# A nanobody against odorant binding protein 72

The target is putative odorant binding protein 72 from Nasonia vitripennis.

Target sequence: MLFFTVVLLFSSVCTATKEEEEFKSELAECKNLVGVTEDYVRDVFKSGLKGADEKFKCFIACLIQDSYKFNDGGVFDAERTIANDRGPAGLLRDYTNKALKACSNIKGYSECDAIFKVYKCMVENVEKLFNARNDRPSG

Starting nanobody, numbered sequentially along the chain: QVQLVESGGGLVQAGGSLRLSCAASGFAFILYHMYWYRQAPGKEREWVAAIDPFGNITEYADSVKGRFTISRDNAKNTVYLQMNSLKPEDTAVYYCYVYIRGDYWGQGTQVTVSA

A model of the two together, with the target as the first chain:
């Protein structure tokens, strides 16, 4: 997906501002590729993923690409997925890594379904781990 | 390529409010923590706030707790900083930040709080 964007940038002759400014985001590309609208995507996120159908699952999979690693049996591999998390140390990183490990035995009936199940598991587990540590969040 | 574009800075009187926005592109926004940092004249850049990929967990520097609120809209690839009860000490350039196997910073937006 990203290498198609680079190719498009080089294939255009100097209608300069348009081509120079059309570096597309993965969000826009994945919406177009899967055939979902911004309103639909927003509504599914606002619902806490309750409105997600197969199109939304594939939209998430398109955004995630190969960032979630799976073993040869199609089962989510949390340790390989964690390997590149070198962001600032702190509470957020700790909860994210714990949630990834808690989601380690997930597989699905398709690539889109497997990736979406991990993403949904992550959403649920990060919040759960935070609430269990902080009985009454201030906000 | 990763891009972070801040907006919403300006001049405001002490006690006032501003809302900063950071439009993100070129990466899988829904996977990453997002951060706000600031740099006052003559000082080192300092962390202000952070939010997890799902918008469920936030962290704040002690100097801004209770006054600032970080949020995100994953459908729009945008992170926000609502700044209330602003003080002259909040005067700084505010930066949006993400880590993706390396540091990525926005260009910054100036916030000036007059007494």
């Amino acid at each position: 997906m990203l290498f198609f964007t680079v190719v498009l940038l080089f294939s255009s002759v100097c209608t300069a501002t348009k081509e120079e400014e059309e570096f597309k985001s993965e969000l826009a590309e994945c919406k177009n590729l899967v055939g979902v609208t911004e309103d639909y995507v927003r509504d599914v996120f606002k619902s806490g993923l309750k409105g997600a159908d197969e199109k939304f699952k594939c939209f998430i999979a398109c955004l995630i690409q190969d960032s979630y690693k799976f073993n040869d049996g199609g089962v989510f591999d949390a340790e390989r997925t964690i390997a590149n998390d070198r962001g600032p140390a702190g509470l957020l990183r700790d909860y994210t890594n714990k949630a990834l490990k808690a989601c380690s035995n997930i597989k699905g009936y398709s690539e889109c379904d497997a990736i979406f199940k991990v993403y949904k598991c992550m959403v649920e587990n990060v919040e759960k781990l935070f609430n269990a540590r902080n009985d009454r969040p201030s906000g | 390529q990763v891009q972070l574009v801040e907006s919403g800075g300006g001049l405001v009187q002490a006690g006032g409010s501003l809302r900063l926005s950071c439009a993100a592109s070129g990466f899988a926004f829904i996977l990453y923590h997002m951060y706000w940092y600031r740099q006052a004249p003559g000082k080192e850049r300092e962390w202000v706030a952070a939010i997890d990929p799902f918008g469920n967990i936030t962290e704040y520097a002690d100097s801004v707790k209770g006054r600032f609120t970080i949020s995100r809209d994953n459908a729009k690839n945008t992170v926000y900083l609502q700044m209330n009860s602003l003080k002259p000490e909040d005067t700084a350039v505010y930066y949006c930040y993400v880590y993706i196997r390396g540091d990525y910073w926005g260009q910054g937006t100036q916030v000036t709080v007059s007494a």

All structures and binding effects described here are predicted, and none is measured.

## 1. Binder positions 52 and 99

The first candidate combines p.Asp52Leu in CDR2 with p.Tyr99Trp in CDR3. Asp52 grazes the target's Leu92 and Val126, while Tyr99 rests on its loop residues Arg86 and Gly87. The pair greatly weakens predicted affinity. No reliable complex emerges, and the substitutions cannot be judged separately.

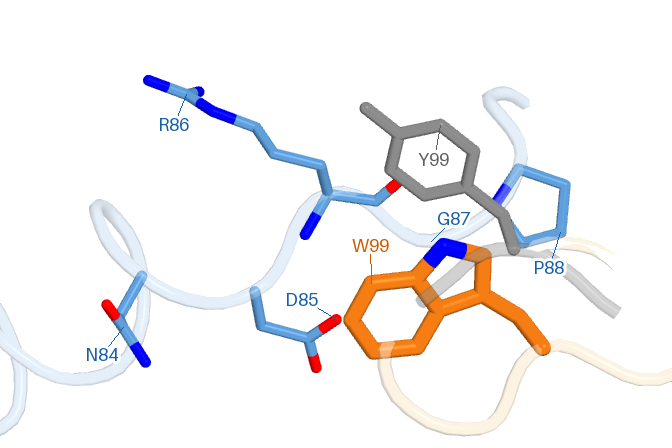
Substitution p.Tyr99Trp beside target residues Asn84 to Pro88, with the old side chain gray, the new one orange and the target's residues blue. In every panel, a dashed line is a polar contact in that particular model; a bond that most other predictions lack is treated as absent in the text.

## 2. Binder positions 30 and 56

Next come p.Ile30Met in CDR1 and p.Asn56Phe in CDR2. Ile30 lies against the target's Phe45, and Asn56 brushes its Glu127. Predicted binding falls far behind that of the starting design. The binder's placement is uncertain, but a flexible methionine may fit Phe45 less snugly, or a phenyl ring may be unwelcome beside a carboxylate.

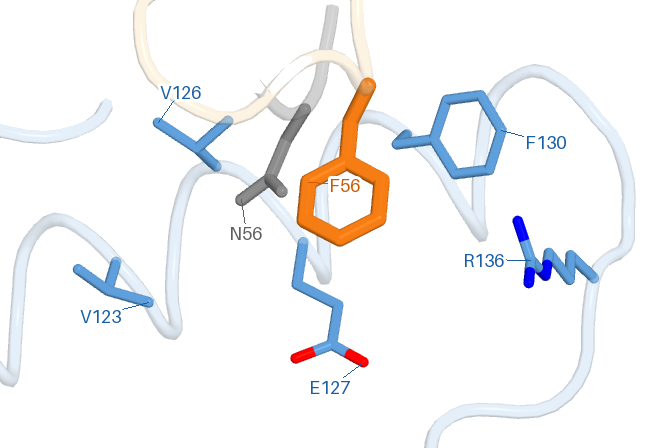
Substitution p.Asn56Phe with target residues Val123, Val126, Glu127 and Phe130.

## 3. Binder positions 26 and 35

This candidate carries p.Gly26Arg and p.Tyr35Arg in CDR1. Gly26 skims the target's Ser25 and Glu26, and Tyr35 leans on its Pro88. The computed verdict is impairment, with no dependable binding geometry. Aromatic rings pair well with proline, so losing the tyrosine may matter, as may losing glycine's backbone freedom.

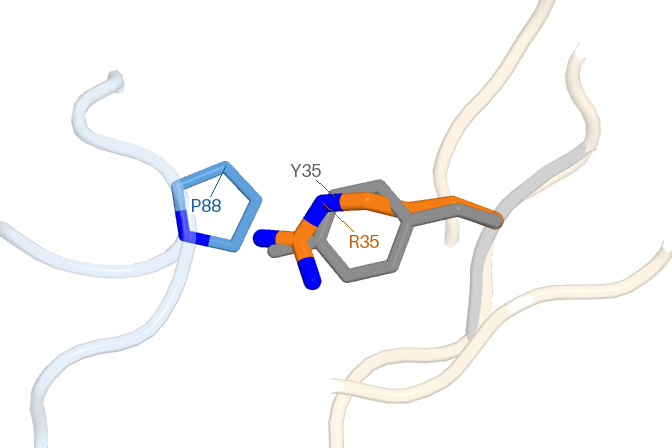
Substitution p.Tyr35Arg, laid onto the earlier pose, with the target's Pro88.

## 4. Binder position 97

Substitution p.Tyr97Arg replaces a CDR3 tyrosine that also meets the target's Pro88. It sharply lowers predicted affinity and leaves the complex unresolved. A long, charged chain is probably a poor replacement for a flat ring against proline.

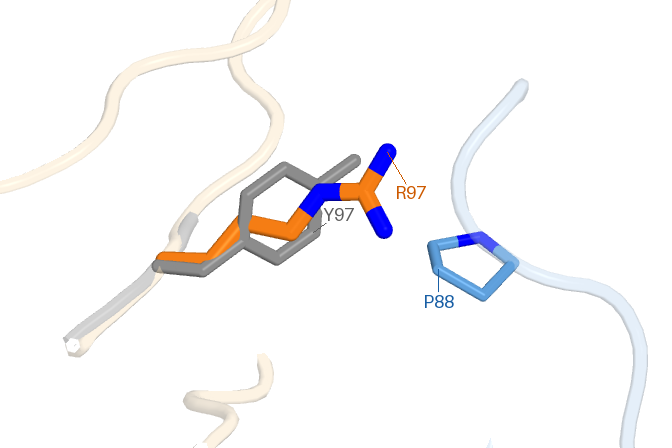
Substitution p.Tyr97Arg, laid onto the earlier pose, with the target's Pro88.

## 5. Binder positions 54 and 99

Here p.Phe54Met joins p.Tyr99Gln. Phe54, in CDR2, contacts the target's Val123, and Tyr99 covers its Arg86 and Gly87. Modelled binding trails the starting design badly, with no trustworthy arrangement of the chains. Both substitutions exchange a rigid ring for a flexible chain, and either could cost packing.

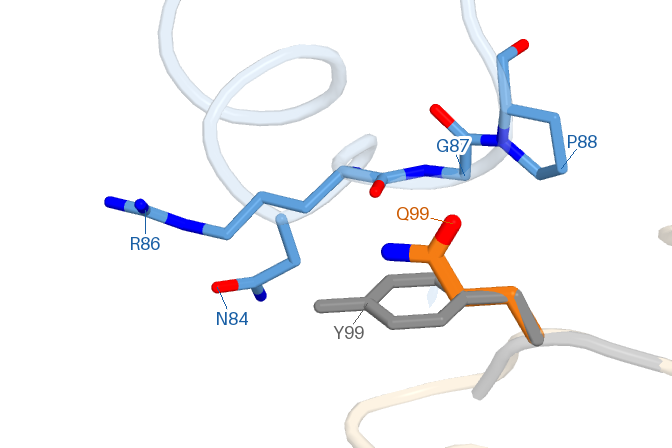
Substitution p.Tyr99Gln, laid onto the earlier pose, with target residues Arg86, Gly87 and Pro88.

## 6. Binder positions 51 and 52

Substitutions p.Ile51Lys and p.Asp52Thr alter neighbors in CDR2. Both original residues lightly touch the target's Leu92, and Asp52 also reaches its Val126. The predicted result is severe impairment, and the pose is undetermined. Such faint contacts explain little, though Ile51 usually faces a nanobody's core, where lysine could be disruptive.

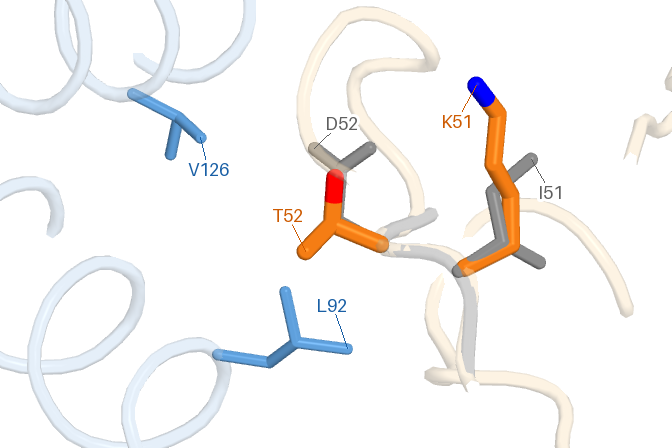
Substitutions p.Asp52Thr and p.Ile51Lys, laid onto the earlier pose, with the target's Leu92 and Val126.

## 7. Binder position 50

Substitution p.Ala50Gly removes a CDR2 methyl group that sits against the target's Leu92. It weakens predicted affinity. Gly50 retains only a faint contact, and although the binder's Tyr35 now meets Leu92, this apparently does not repay the lost nonpolar packing.

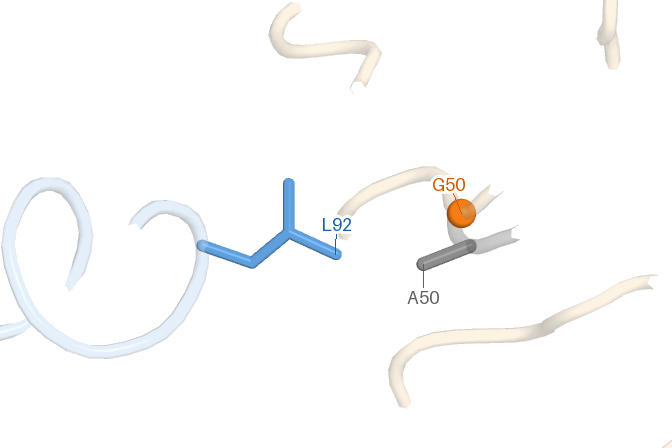
Substitution p.Ala50Gly with the target's Leu92.

## 8. Binder position 33

Substitution p.His33Asn changes a CDR1 residue that contacts the target's Leu92 and hydrogen-bonds to its Thr96. Predicted binding surpasses that of the starting design, making this candidate the best design so far. Asn33 keeps the Leu92 contact but loses the hydrogen bond, so the contacts do not explain the gain. The smaller side chain may simply fit more easily.

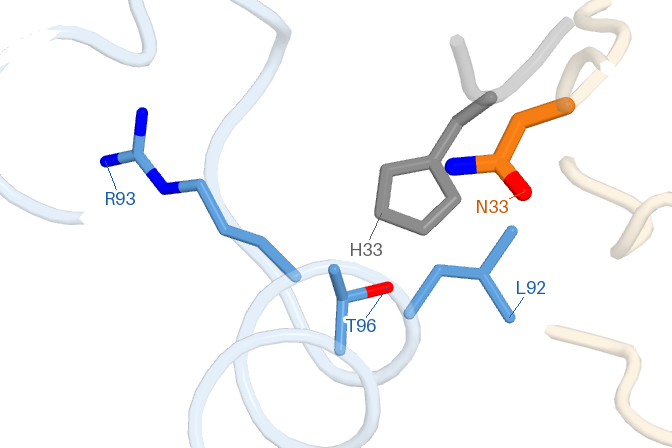
Substitution p.His33Asn with target residues Leu92, Arg93 and Thr96.

## 9. Binder positions 32 and 56

With Asn33 retained, the next candidate adds p.Tyr32Phe and p.Asn56Asp. Tyr32, in CDR1, grazes the target's Leu63, and Asn56 now rests on its Phe130. The computed verdict is heavy impairment, without a credible complex. Asp56 may be repelled by the target's nearby Glu127, but the missing tyrosine hydroxyl could also contribute.

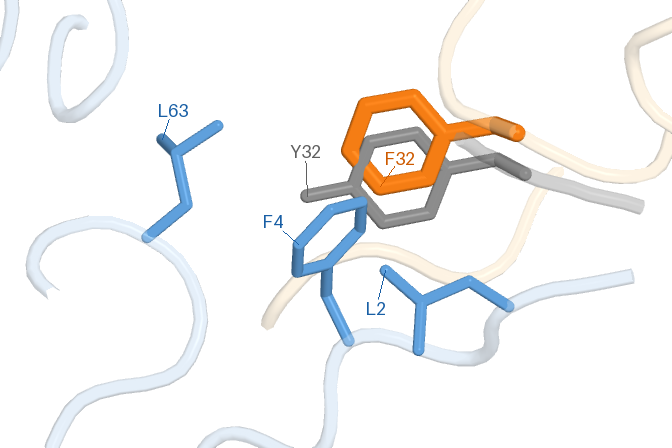
Substitution p.Tyr32Phe with target residues Leu2, Phe4 and Leu63.

## 10. Binder position 99

Substitution p.Tyr99Trp is now tested alone on the Asn33 design, where Tyr99 lies on the target's Arg86 and Gly87. It lowers predicted affinity. Trp99 meets the same residues while the binder shifts, suggesting that the larger ring, in this setting, needs room without winning a new partner.

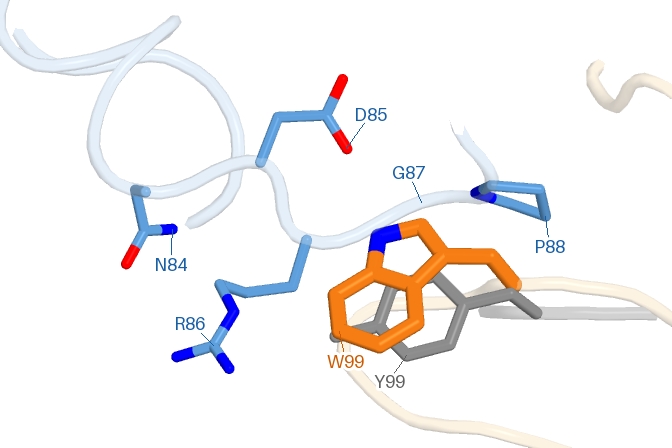
Substitution p.Tyr99Trp with target residues Asn84 to Pro88.

## 11. Binder positions 52 and 99

This candidate adds p.Asp52Phe and p.Tyr99Trp to the Asn33 design. Asp52 only skims the target's Leu92 and Val126, and Tyr99 contacts its Arg86 and Gly87. Predicted binding exceeds that of the best design so far, and both substitutions are carried forward.

The binder repositions, with Phe52 pressed against the target's Leu92, Val123 and Val126, and Trp99 extending to its Pro88. Because Trp99 alone was unfavorable, Phe52 appears to make the difference, though it may depend on Trp99. A broad ring probably covers this nonpolar helical surface better than aspartate. Leucine gave no such benefit in candidate 1, although that design still had His33.

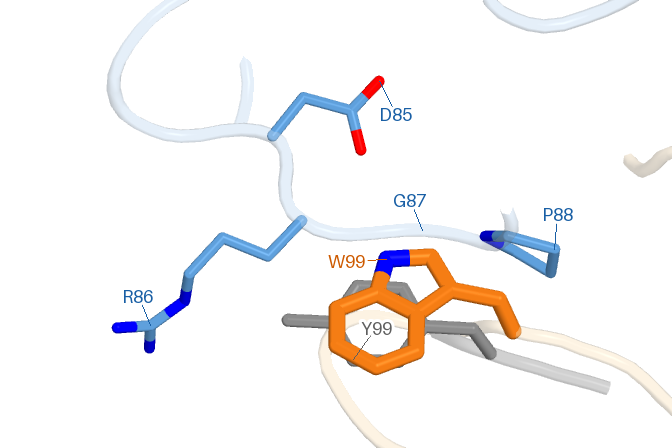
Substitution p.Tyr99Trp with target residues Asp85 to Pro88.

## 12. Binder positions 28 and 56

Next are p.Ala28Thr and p.Asn56Asp. Ala28, in CDR1, brushes the target's Leu27 and Leu63, while Asn56 now hydrogen-bonds to its Glu127. The expected outcome is a large impairment, with no settled pose. Aspartate would replace a hydrogen-bond donor with a negative charge facing another, a plausible cause, although Thr28 is not tested separately.

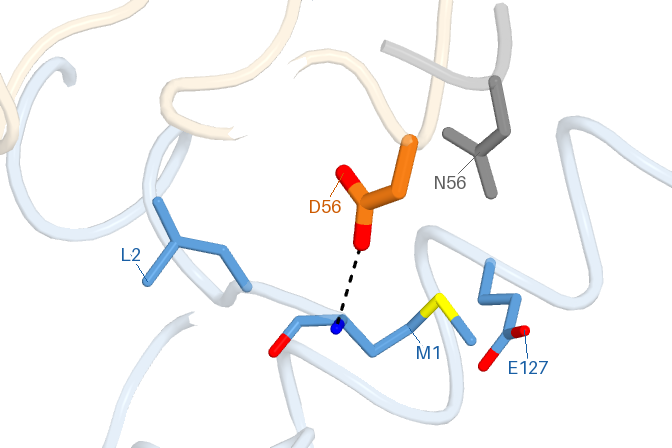
Substitution p.Asn56Asp with target residues Met1, Leu2 and Glu127.

## 13. Binder position 99

Substitution p.Trp99Glu replaces the ring spanning the target's Arg86, Gly87 and Pro88. It greatly reduces predicted affinity, and the binder cannot be placed reliably. Although Arg86 might seem to invite an acid, this loop appears to prefer a flat surface, and the target's Asp85 may repel glutamate.

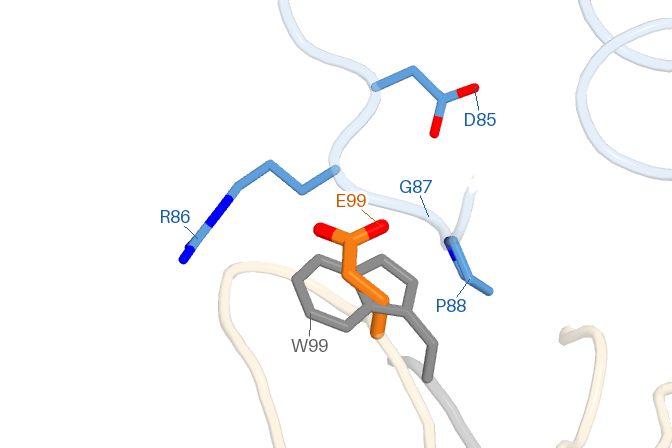
Substitution p.Trp99Glu with target residues Asp85 to Pro88.

## 14. Binder position 59

Substitution p.Glu59Ile changes a CDR2 residue that lies against the target's Leu91 and hydrogen-bonds to its backbone. Modelled binding drops far below that of the best design so far, with no convincing complex. Isoleucine could offer nonpolar contact, but its side chain cannot make the hydrogen bond, which probably anchors this region.

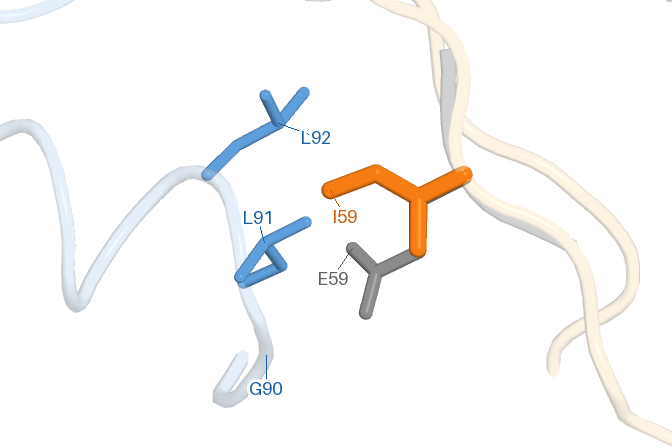
Substitution p.Glu59Ile, laid onto the earlier pose, with target residues Gly90, Leu91 and Leu92.

## 15. Binder positions 51 and 101

This candidate pairs p.Ile51Tyr with p.Arg101Tyr. Ile51 grazes the target's Leu92, while Arg101, in CDR3, forms a salt bridge with its Glu26 and contacts its Asp66. The computed verdict is severe impairment, and the geometry is uncertain. Removing a positive charge from this acidic patch could be costly, as could crowding position 51.

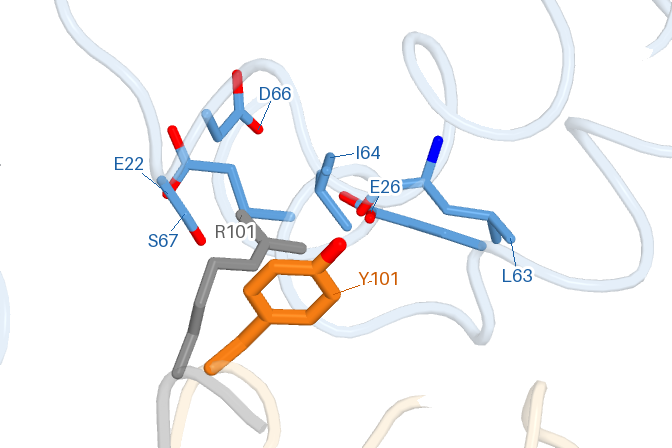
Substitution p.Arg101Tyr, laid onto the earlier pose, with target residues Glu22, Glu26, Leu63 and Asp66.

## 16. Binder positions 51 and 56

Substitutions p.Ile51Thr and p.Asn56Thr replace, respectively, a light contact with the target's Leu92 and a hydrogen-bond partner of its Glu127. Together they sharply weaken predicted affinity and yield no dependable pose. Threonine may be too short to reach Glu127, or too polar to support CDR2 from position 51.

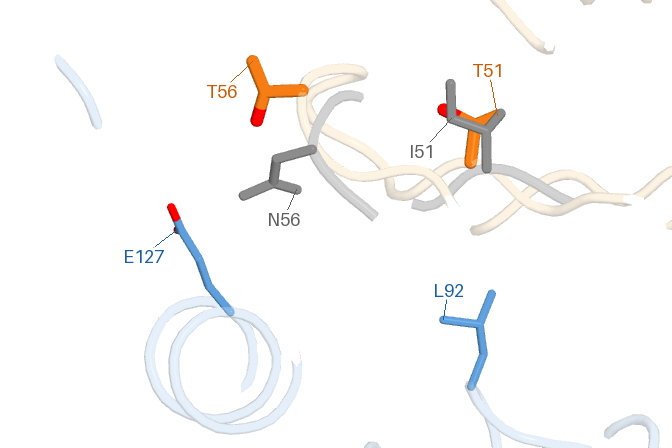
Substitutions p.Asn56Thr and p.Ile51Thr with the target's Leu92 and Glu127.

## 17. Binder positions 31 and 35

Here CDR1 receives p.Leu31Pro and p.Tyr35Trp. Leu31 nestles among the target's Phe45, Ile60, Leu63 and Tyr119, and Tyr35 meets its Pro88. Predicted binding lags far behind the best design so far, and the complex is poorly defined. Proline could underfill the hydrophobic pocket and distort the loop, while tryptophan could be too bulky at position 35.

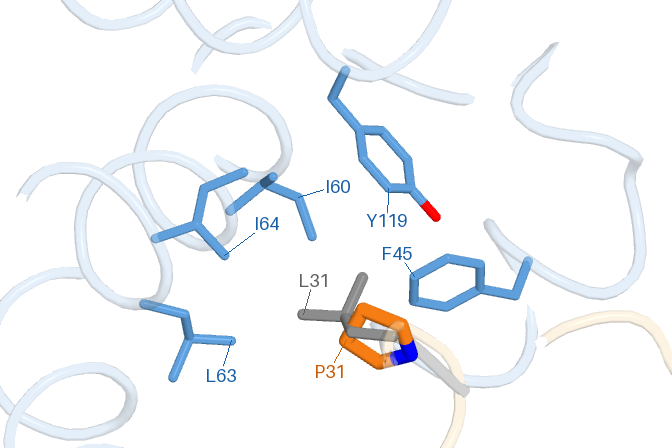
Substitution p.Leu31Pro, laid onto the earlier pose, with target residues Phe45, Ile60, Leu63 and Tyr119.

## 18. Binder position 52

Substitution p.Phe52Trp enlarges the ring resting on the target's Leu92, Val123 and Val126. The predicted verdict is improvement, and the substitution is kept. Trp52 preserves those contacts, reaches the target's Met122 and hydrogen-bonds to its Glu127, while the binder's Ile57 loses contact with Val126. Indole likely suits a nonpolar patch with an acidic rim because it provides both a wide face and an NH donor.

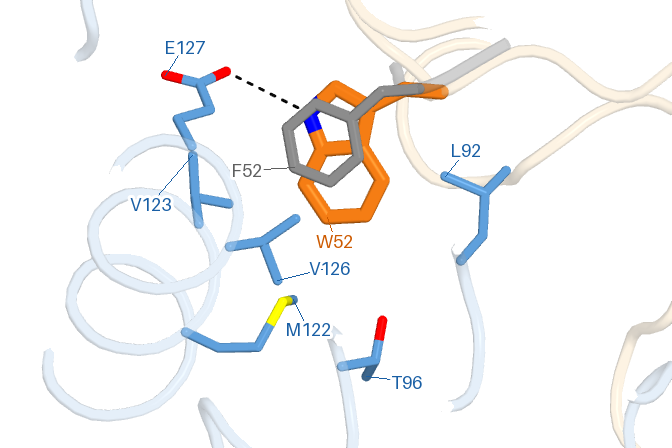
Substitution p.Phe52Trp with target residues Leu92, Met122, Val123, Val126 and Glu127.

## The best design overall

Candidate 18 carries p.His33Asn, p.Asp52Trp and p.Tyr99Trp relative to the start. It is predicted to bind far better than the starting nanobody, through a confidently modelled interface.

Final sequence: QVQLVESGGGLVQAGGSLRLSCAASGFAFILYNMYWYRQAPGKEREWVAAIWPFGNITEYADSVKGRFTISRDNAKNTVYLQMNSLKPEDTAVYYCYVWIRGDYWGQGTQVTVSA

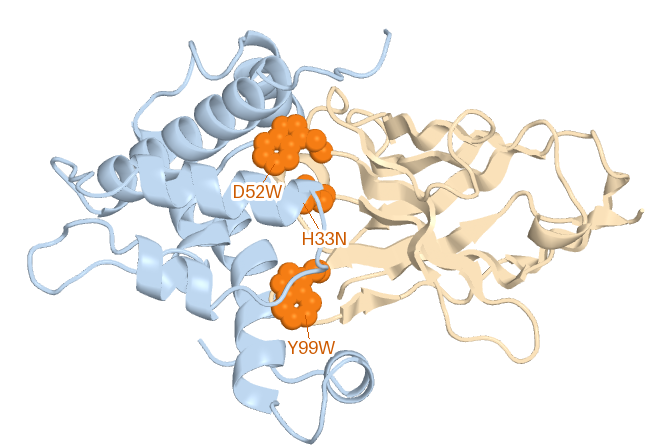
The whole final complex, with the target pale blue, the binder pale orange and the side chains that differ from the start as orange spheres.

## What this target wants from a binder

On the helical surface formed by the target's Leu92, Met122, Val123 and Val126, the predictions favor a large aromatic at binder position 52, preferably tryptophan, which also bonds to the target's Glu127. Around the target's Leu92, they prefer asparagine to histidine at binder position 33 and alanine to glycine at 50.

Along the target's loop from Asp85 to Pro88, they favor rings: the binder's Tyr97 and an aromatic at 99, where tryptophan is beneficial only in designs that also have a ring at 52. Near the target's Phe45, the modelled interface rests on the binder's hydrophobic Ile30, Leu31 and Phe54. Polar anchoring comes from binder Glu59 to the target's Leu91 backbone, Asn56 to its Glu127, and Arg101 to its Glu26.

The predictions disfavor charged replacements for the rings at binder positions 97 and 99, and isoleucine in place of Glu59. They also suggest retaining Ile30, Leu31, Tyr35, Ile51, Phe54, Asn56 and Arg101, and especially avoiding an acid at 56, though these positions are changed only in pairs and that advice is less certain.